# Side-chain swaps in an antibody Fv against a UBX domain-containing protein

The target is a UBX domain-containing protein from Mesangiospermae.

Target sequence: MQKASVLIRFPTGERKERRFNSSTTITSLYDYVDSLDCLKAEKYSLVSNFPRVTYGPEKHSQTLEEAGLHPQASLFIEIEQ

Starting Fv, numbered sequentially along each chain: VH: EVQLVESGGGLVQPGKSLKLSCEASGFTFSKTDMHWVRQAPGRGLESVAYINYQGSTIKYADAVKGRFTVSRDNAKNLLFLQMNILKSEDTAMYYCARDAQYGFYWGQGTMVTVSS VL: DIQMTQSPSSLPASLGDRVTINCQASQDLFGLLNWYQQKPGKAPKLLIYYTYSLADGVPSRFSGSGSGRDSSFTISSLESEDIGSYYCQQDVSSLWTFGPGTKLEIK

A model of the two together, with the target as the first chain:
């Protein structure tokens, strides 16, 4: 059973970590962030840096494993305009 | 060209105050979290303060809590460190540094010497 | 607070040697570990960011590796210009924490 530890960095500077099954999808990451209700309904993207990858809607069905977000990953929240 | 230019260092007596400035250019400062990091002569690197790009979240090292205040002016691309009640152990080179949003980058530092 | 250690604290080496510096953290870093070189009187210079990635303009003889709490920094063949102090730094928390440093010297 493969797990992914994902650290998400919020615009407030807060960092939150959660573990997911590597077989779950990018949608699960968005659902987690949305469940926290800390972005006040602003539109946002999850982004990795160095190299930069934006996990837009076209990537939402990828598993964390397929996206290379296992066994550890870090992502930023980028507020859209 | 990215630049971070610290200023405001100097020689001060214990118990006095000093305000450091860091002027940023060449990147979107208003979307970048910022840090103050210091290094005492002959010693290692030590975080002093963090401020997120919104200015809404600020963290301090225990050694400076209650004495130092970090702030930023996003319209003018300036980061500040107000240092009150200075002690000899605050003697250090003070660097401003930007966070990962635009890639890590450090200024050249400004020297603060606290001595009687 | 995330505590960082480095080993060794001092590293004498000969030109051409392969040198390795180790860094350990008190908790998982999620790959958010940087390496800096510092020359006397100069600001720290970023060499490696996020465990593996070379910063712009950094020679390929420098490399990094690691996972979880443990990270390593390697110079494949030491050159005279590589003398200086080396620091690891975590970017997991809002306040950065640095390793205590490794002083690299040519014997």

All structures and all effects on binding described here are computed predictions, not measurements.

## Mutant 1

Heavy-chain Ala100Thr is combined with light-chain Leu32Val, Val92Asp and Ser93Thr. In the starting design, which serves as the first reference, Ala100 grazes target Arg9, Asn49, Phe50 and Phe76. Leu32 rests on target Leu7 and Ser74, and the backbones of Val92 and Ser93 hydrogen-bond to target Arg15.

For this binder, the swaps are predicted to hinder binding severely. No reliable pose emerges, so the loss cannot be traced to particular contacts.

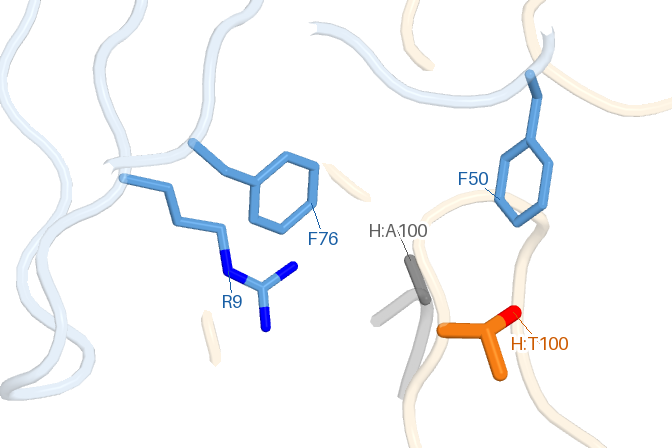
Heavy-chain Ala100Thr is overlaid on the reference pose near target Arg9, Phe50 and Phe76, with the old side chain gray, the new one orange and target residues blue. These views use one predicted model apiece and draw its polar contacts as dashes; the text counts only contacts that most of the models share.

## Mutant 2

Light-chain Tyr49Phe removes the hydroxyl from a framework residue lying against target Phe50.

The prediction places this mutant about level with the reference, which is retained. The new ring keeps the same contact, suggesting that the hydroxyl contributes little.

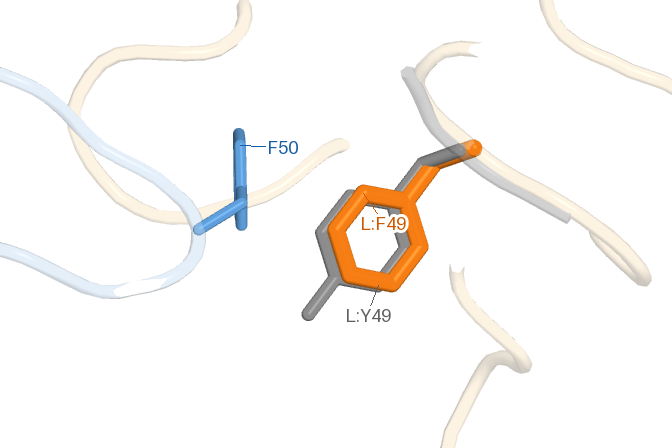
Light-chain Tyr49Phe is shown beside target Phe50.

## Mutant 3

Light-chain Phe30Glu and Tyr49Leu replace two aromatic residues. Phe30 lies against target Ser5 and Glu17, with a backbone hydrogen bond to target Gln72, and Tyr49 contacts target Phe50.

The mutant is expected to bind far less strongly, and its placement is uncertain. A carboxylate near target Glu17 could be repelled, although the two swaps are not separated.

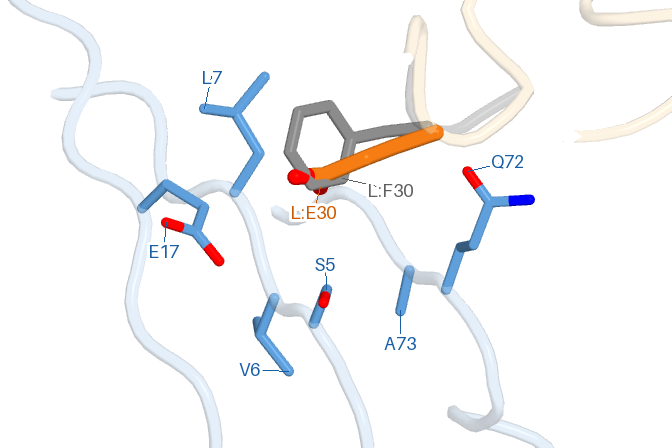
Light-chain Phe30Glu is overlaid on the reference pose near target Ser5, Leu7, Glu17 and Gln72.

## Mutant 4

Heavy-chain Thr57Ile accompanies light-chain Phe30Leu. Thr57 hydrogen-bonds to the backbone of target Thr12, while Phe30 meets target Ser5, Glu17 and Gln72.

Per the model, the pair probably lowers affinity sharply. No dependable complex is obtained. Isoleucine lacks threonine's hydrogen-bonding hydroxyl, which may matter, but the leucine could also be responsible.

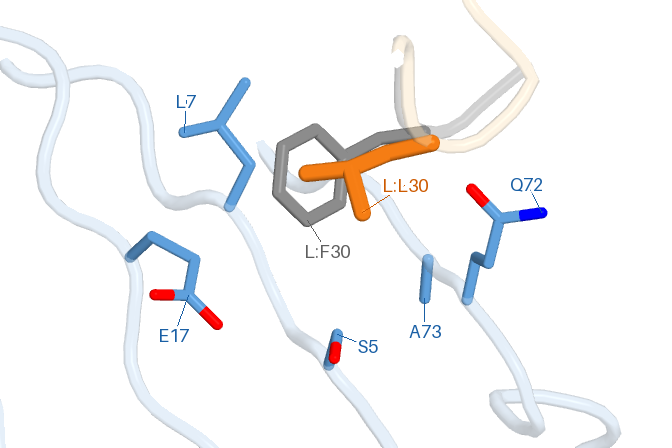
Light-chain Phe30Leu is overlaid on the reference pose near target Ser5, Leu7 and Glu17.

## Mutant 5

Heavy-chain Gln101Tyr alters a CDR-H3 residue that only brushes target Arg9 and Asn49.

As a result of this swap, predicted affinity increases, and the mutant becomes the reference. The tyrosine lies against target Phe76 and hydrogen-bonds to target Glu78, so a ring with a polar tip seems to suit these aromatic and acidic neighbours. Elsewhere, the light chain gains contacts with target Gln72, Arg15 and Asn49, while heavy-chain Asn52 releases target Thr12 and light-chain Ser93 loses its bond to target Arg15.

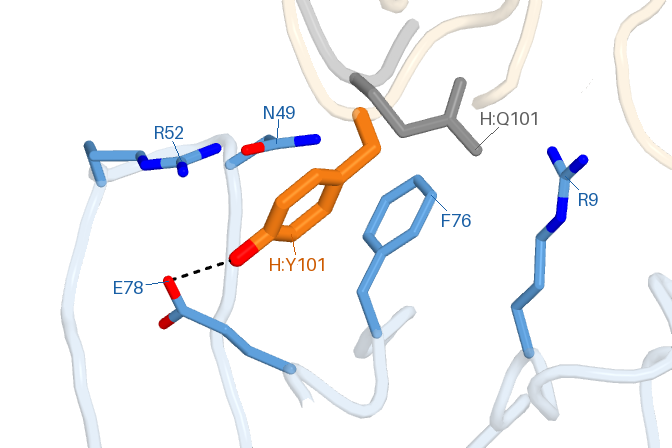
Heavy-chain Gln101Tyr is shown with target Asn49, Arg52, Phe76 and Glu78.

## Mutant 6

Heavy-chain Asn52Gln is paired with light-chain Asp28Asn. Asn52 hydrogen-bonds to the backbone of target Pro11, and Asp28 to target Gln72.

Carrying both, the binder forms a weaker modelled interaction than the reference does. Gln52 keeps its bond, but Asn28 has no stable contact and the pose shifts. Heavy-chain Asp33 loses its salt bridge to target Arg9, heavy-chain Asp99 gains one to target Arg15, and CDR-L1 loses some packing. This rearrangement may account for the decline.

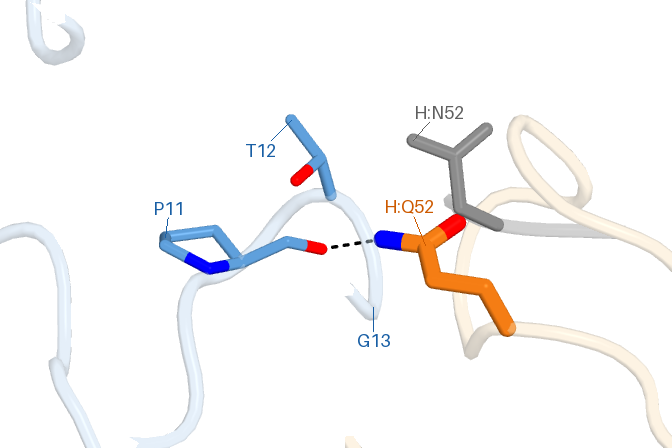
Heavy-chain Asn52Gln is shown with target Pro11, Thr12 and Gly13.

## Mutant 7

Light-chain Ser53Ala and Ser94Met replace serines in marginal contact with target Phe50 and Gly13, respectively.

The pair is predicted to help binding and is carried forward. Ala53 now sits against target Phe50, and Met94 lies along target Gly13 and Glu14. Both add nonpolar packing, and either could supply the gain.

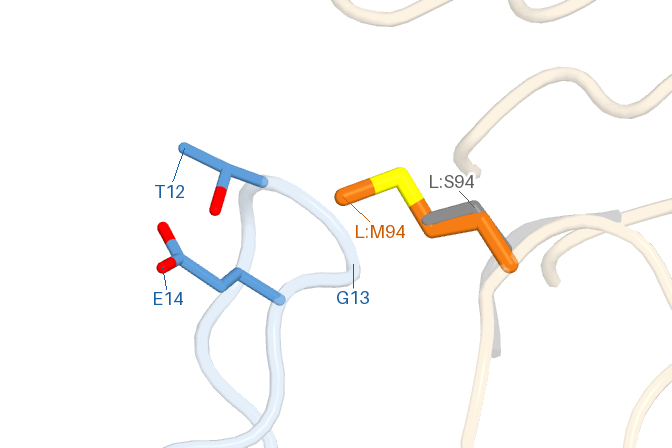
Light-chain Ser94Met is shown with target Thr12, Gly13 and Glu14.

## Mutant 8

Heavy-chain Tyr53Trp and Thr57Ile join light-chain Phe30Tyr and Tyr50Phe. Tyr53 rests on target Pro11, Thr57 hydrogen-bonds to target Thr12, Phe30 covers target Leu7 and Glu17, and Tyr50 skims target Arg15, Asn49 and Phe76.

The computation places this mutant far below the reference, without a trustworthy pose. Thr57Ile also occurs in mutant 4, which makes it a suspect, though neither mutant isolates it.

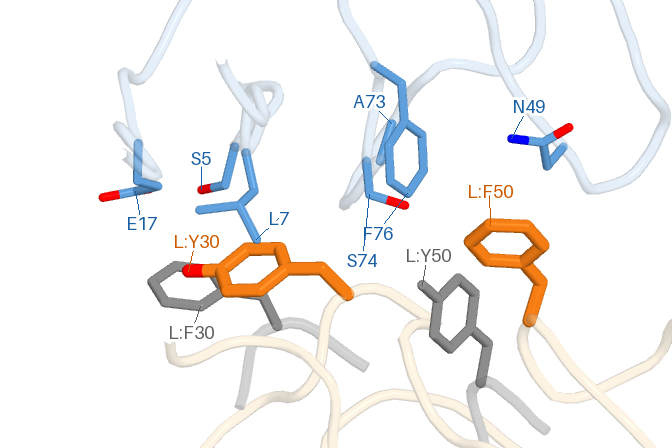
Light-chain Phe30Tyr and Tyr50Phe are shown with target Leu7, Glu17, Asn49 and Phe76.

## Mutant 9

Heavy-chain Phe104Tyr is combined with light-chain Tyr49Ala. Phe104 has no persistent target contact, whereas Tyr49 lies against target Phe50.

This mutant is predicted to bind more strongly and becomes the reference. Both Tyr104 and Ala49 contact target Phe50, so the smaller light-chain residue may make room for the heavy-chain ring. Among other shifts, light-chain Asp91 regains a salt bridge to target Arg9, and light-chain Met94 loses contact with target Glu14.

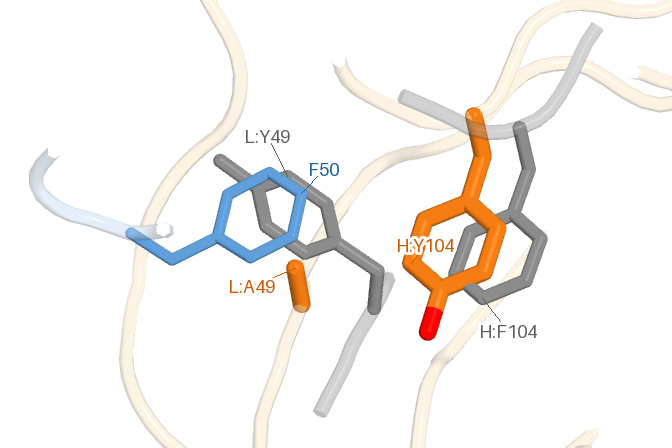
Light-chain Tyr49Ala and heavy-chain Phe104Tyr are shown with target Phe50.

## Mutant 10

Light-chain Ser93Leu changes a CDR-L3 residue whose backbone hydrogen-bonds to target Arg15.

Per the model, the swap probably leaves affinity about the same, and it is not kept. Leu93 only grazes target Arg15, and heavy-chain Asp33 loses its salt bridge to target Arg9. Neither interaction appears essential here.

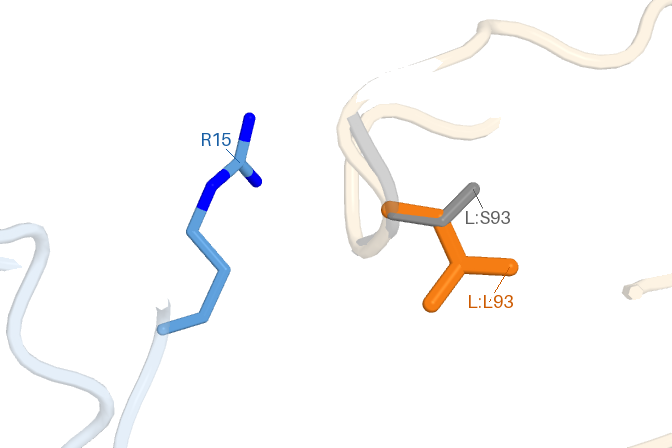
Light-chain Ser93Leu is shown beside target Arg15.

## Mutant 11

Heavy-chain Asp33Tyr and Tyr101Val accompany light-chain Phe30His and Ala53Val. Asp33 pairs with target Arg9, and the Tyr101 side chain engages target Phe76 and Glu78. Phe30 covers target Ser5, Leu7 and Glu17, and Ala53 meets target Phe50.

With these swaps, computed affinity decreases steeply. Tyr33 trades the salt bridge for contacts with target Phe10, Pro11 and Gly13, while Val53 stays on target Phe50. Val101 no longer reaches target Glu78, and His30 bonds to target Gln72 but leaves Ser5 and Leu7. The lost contacts plausibly outweigh the new ones.

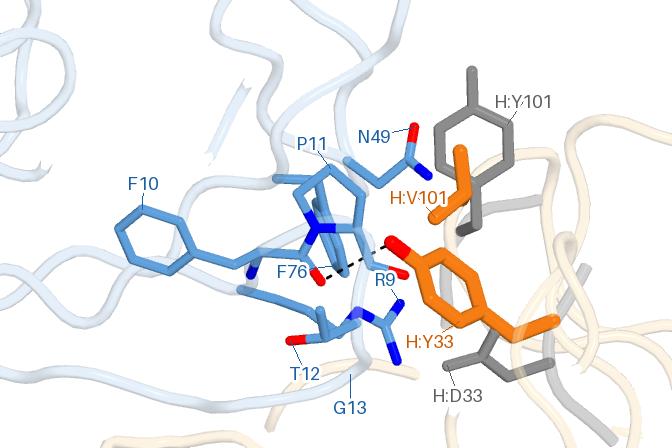
Heavy-chain Tyr101Val and Asp33Tyr are shown with target Arg9, Phe10, Pro11, Asn49 and Phe76.

## Mutant 12

Heavy-chain Asn52Lys and Tyr101Glu each introduce a charge. Asn52 contacts target Pro11 and Thr12. Tyr101 engages target Phe76 and Glu78, and its backbone bonds to target Asn49 and Arg52.

With both swaps, the binder's predicted interaction is much weaker than that of the reference. Lys52 preserves the local contacts, but Glu101 brings a negative charge close to target Glu78, making repulsion a likely contributor. The heavy chain also loses the Asp33 salt bridge and the packing of Tyr53 and Gln54 against target Pro11.

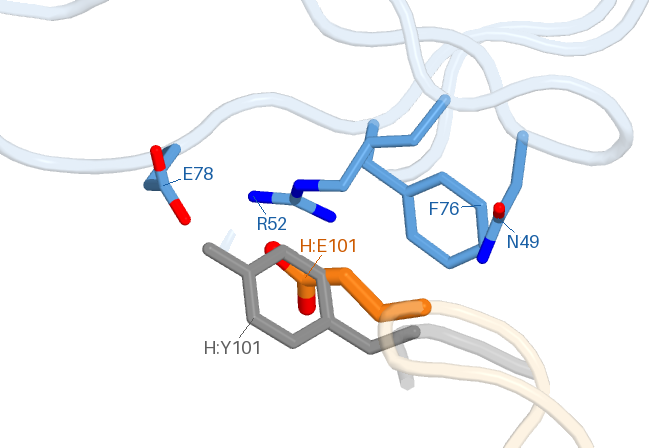
Heavy-chain Tyr101Glu is shown with target Asn49, Arg52, Phe76 and Glu78.

## Mutant 13

Heavy-chain Asp33Ser is paired with light-chain Val92Arg. Asp33 forms a salt bridge with target Arg9, and the Val92 backbone bonds to target Arg15.

For this binder, the pair is expected to hinder binding. Arg92 keeps the backbone bond and adds packing against target Leu7 and a salt bridge to target Glu17. However, Ser33 makes no lasting contact, and heavy-chain Gln54 leaves target Pro11. The added contacts apparently fail to compensate.

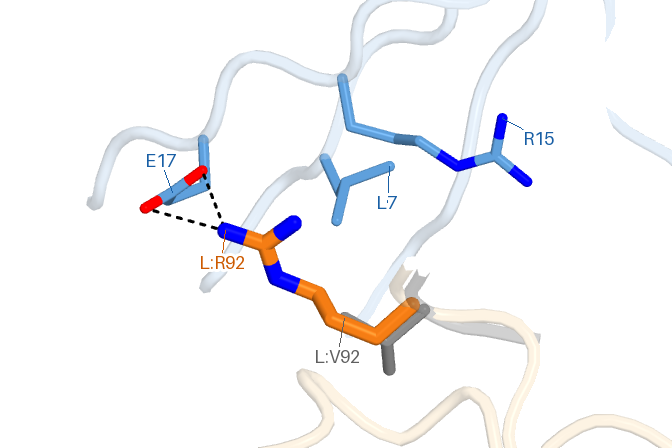
Light-chain Val92Arg is shown with target Leu7, Arg15 and Glu17.

## Mutant 14

Heavy-chain Asp99Thr joins light-chain Phe30Ile, Leu32Met and Ala55Glu. Asp99 forms a salt bridge with target Arg9, Phe30 covers target Ser5, Leu7 and Glu17, Leu32 meets target Ser74, and Ala55 has no consistent contact.

The prediction places this mutant above the reference, which it replaces. Ile30 preserves the phenylalanine's contacts, Met32 extends to target Ala73, and Thr99 and Glu55 touch the target only lightly. Target Arg9 loses its salt bridges to heavy-chain positions 33 and 99 but gains hydrogen bonds to light-chain Tyr50 and Asp91. Heavy-chain Tyr102 also settles against target Arg52. The benefit may lie in this redistribution, with no single swap isolated.

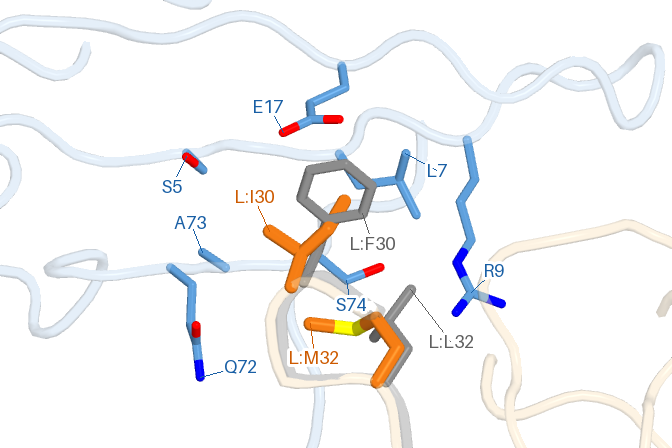
Light-chain Phe30Ile and Leu32Met are shown with target Ser5, Leu7, Glu17, Ala73 and Ser74.

## Mutant 15

Heavy-chain Asp33Asn and light-chain Gly31Thr alter residues that only skim target Gly13 and Gln72, respectively.

The mutant is predicted to bind far less strongly and adopts no reliable pose. Such slight contacts do not explain so large a loss.

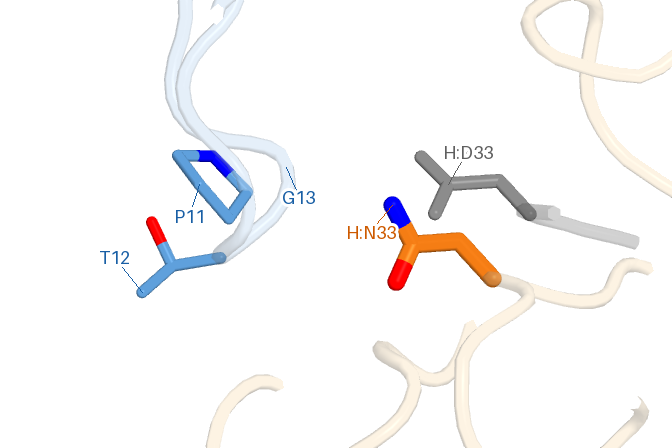
Heavy-chain Asp33Asn is shown with target Pro11, Thr12 and Gly13.

## Mutant 16

Heavy-chain Lys31Arg and Ser56Leu change residues in glancing contact with target Ile79 and Thr12, respectively.

Per the model, the pair probably has little effect on affinity, and the reference stands. Arg31 hydrogen-bonds to the backbone of target Ile79, while Leu56 finds no stable partner. The new bond may be too peripheral to matter.

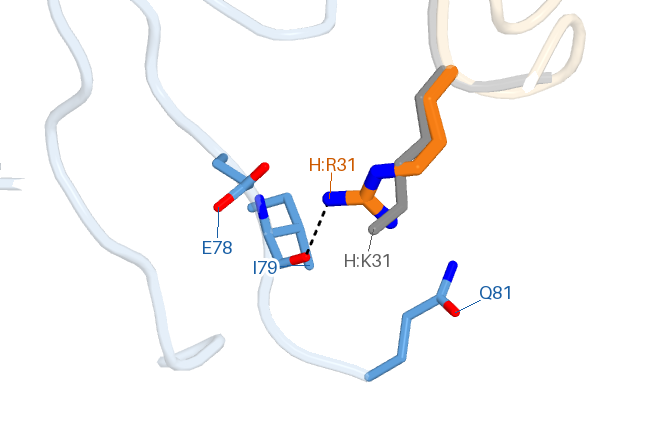
Heavy-chain Lys31Arg is shown with target Glu78, Ile79 and Gln81.

## Mutant 17

Heavy-chain Gln54Leu and Tyr101Arg accompany light-chain Gly31Asn and Asp91Glu. Gln54 rests on target Pro11, Tyr101 engages target Phe76 and Glu78, Gly31 grazes target Gln72, and Asp91 forms salt bridges with target Arg9 and Arg15.

As a result of these swaps, predicted affinity falls sharply, and the binding geometry is unresolved. Removing the tyrosine ring or displacing the carboxylate between the target arginines could each be costly.

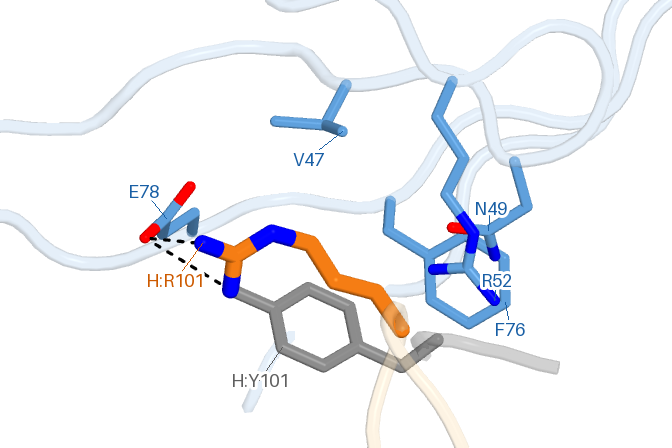
Heavy-chain Tyr101Arg is shown with target Asn49, Arg52, Phe76 and Glu78.

## Mutant 18

Heavy-chain Ala100Trp is combined with light-chain Met94Gln. Ala100 nestles against target Phe50 and Phe76, with a backbone bond to target Asn49, and Met94 lies on target Gly13.

Carrying these swaps, the binder forms a weaker computed interaction than the reference does. Trp100 contacts target Arg9 and Phe76 but leaves Phe50, and heavy-chain Tyr102 loses target Arg52. Gln94 exchanges packing for a hydrogen bond to the backbone of target Gly13. The indole may be too bulky for its site, although the glutamine could contribute.

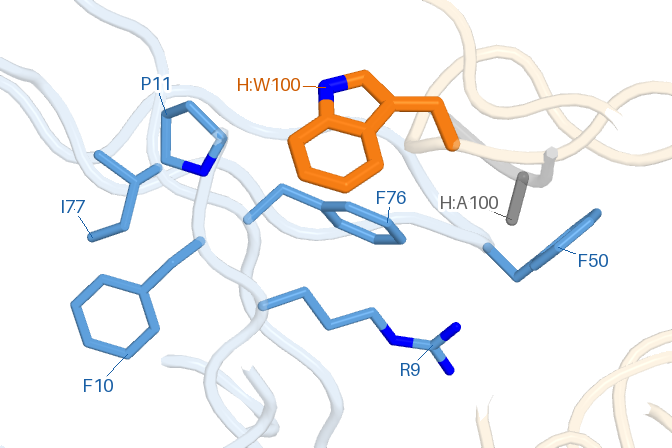
Heavy-chain Ala100Trp is shown with target Arg9, Phe50 and Phe76.

## Final design

The best design overall is mutant 14: VH: EVQLVESGGGLVQPGKSLKLSCEASGFTFSKTDMHWVRQAPGRGLESVAYINYQGSTIKYADAVKGRFTVSRDNAKNLLFLQMNILKSEDTAMYYCARTAYYGYYWGQGTMVTVSS VL: DIQMTQSPSSLPASLGDRVTINCQASQDLIGMLNWYQQKPGKAPKLLIAYTYALEDGVPSRFSGSGSGRDSSFTISSLESEDIGSYYCQQDVSMLWTFGPGTKLEIK

It carries heavy-chain Asp99Thr, Gln101Tyr and Phe104Tyr, and light-chain Phe30Ile, Leu32Met, Tyr49Ala, Ser53Ala, Ala55Glu and Ser94Met. Its predicted binding is far better than that of the starting Fv, and its interface is modelled with confidence.

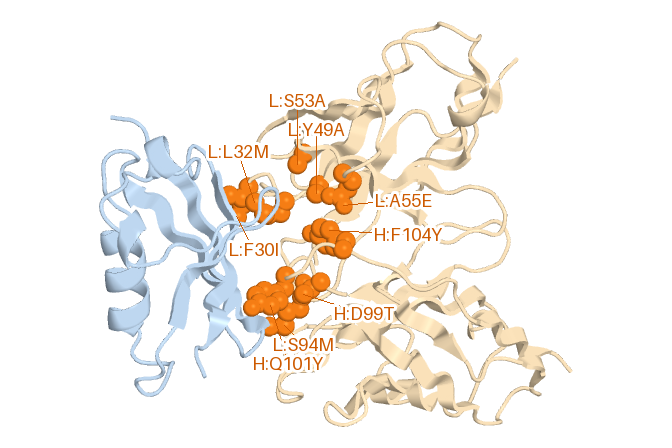
The final complex is shown with the target pale blue, the binder pale orange and side chains that differ from the start as orange spheres.

## What the target wants from a binder

The predictions favor tyrosine at heavy-chain 101, contacting target Phe76 and Glu78; this is the only gain traced to a single swap. Around target Phe50, they favor alanines at heavy-chain 100 and light-chain 49 alongside tyrosines at heavy-chain 104 and light-chain 50.

In the light chain, the favored design places Asp91 between target Arg9 and Arg15. It uses nonpolar side chains at position 30 against target Ser5, Leu7 and Glu17, at 32 against target Ala73 and Ser74, and at 94 against target Gly13. Heavy-chain Asn52 and Thr57 offer short polar side chains to the backbone of the target's Pro11–Thr12 loop, while heavy-chain Tyr53 and Gln54 cover the proline.

The predictions disfavor acidic residues facing target Glu17 or Glu78, larger residues at heavy-chain 100, and replacement of heavy-chain Asp33, Asn52, Thr57 or Tyr101 or light-chain Gly31. These cautions remain tentative, because each rests on mutants carrying several swaps.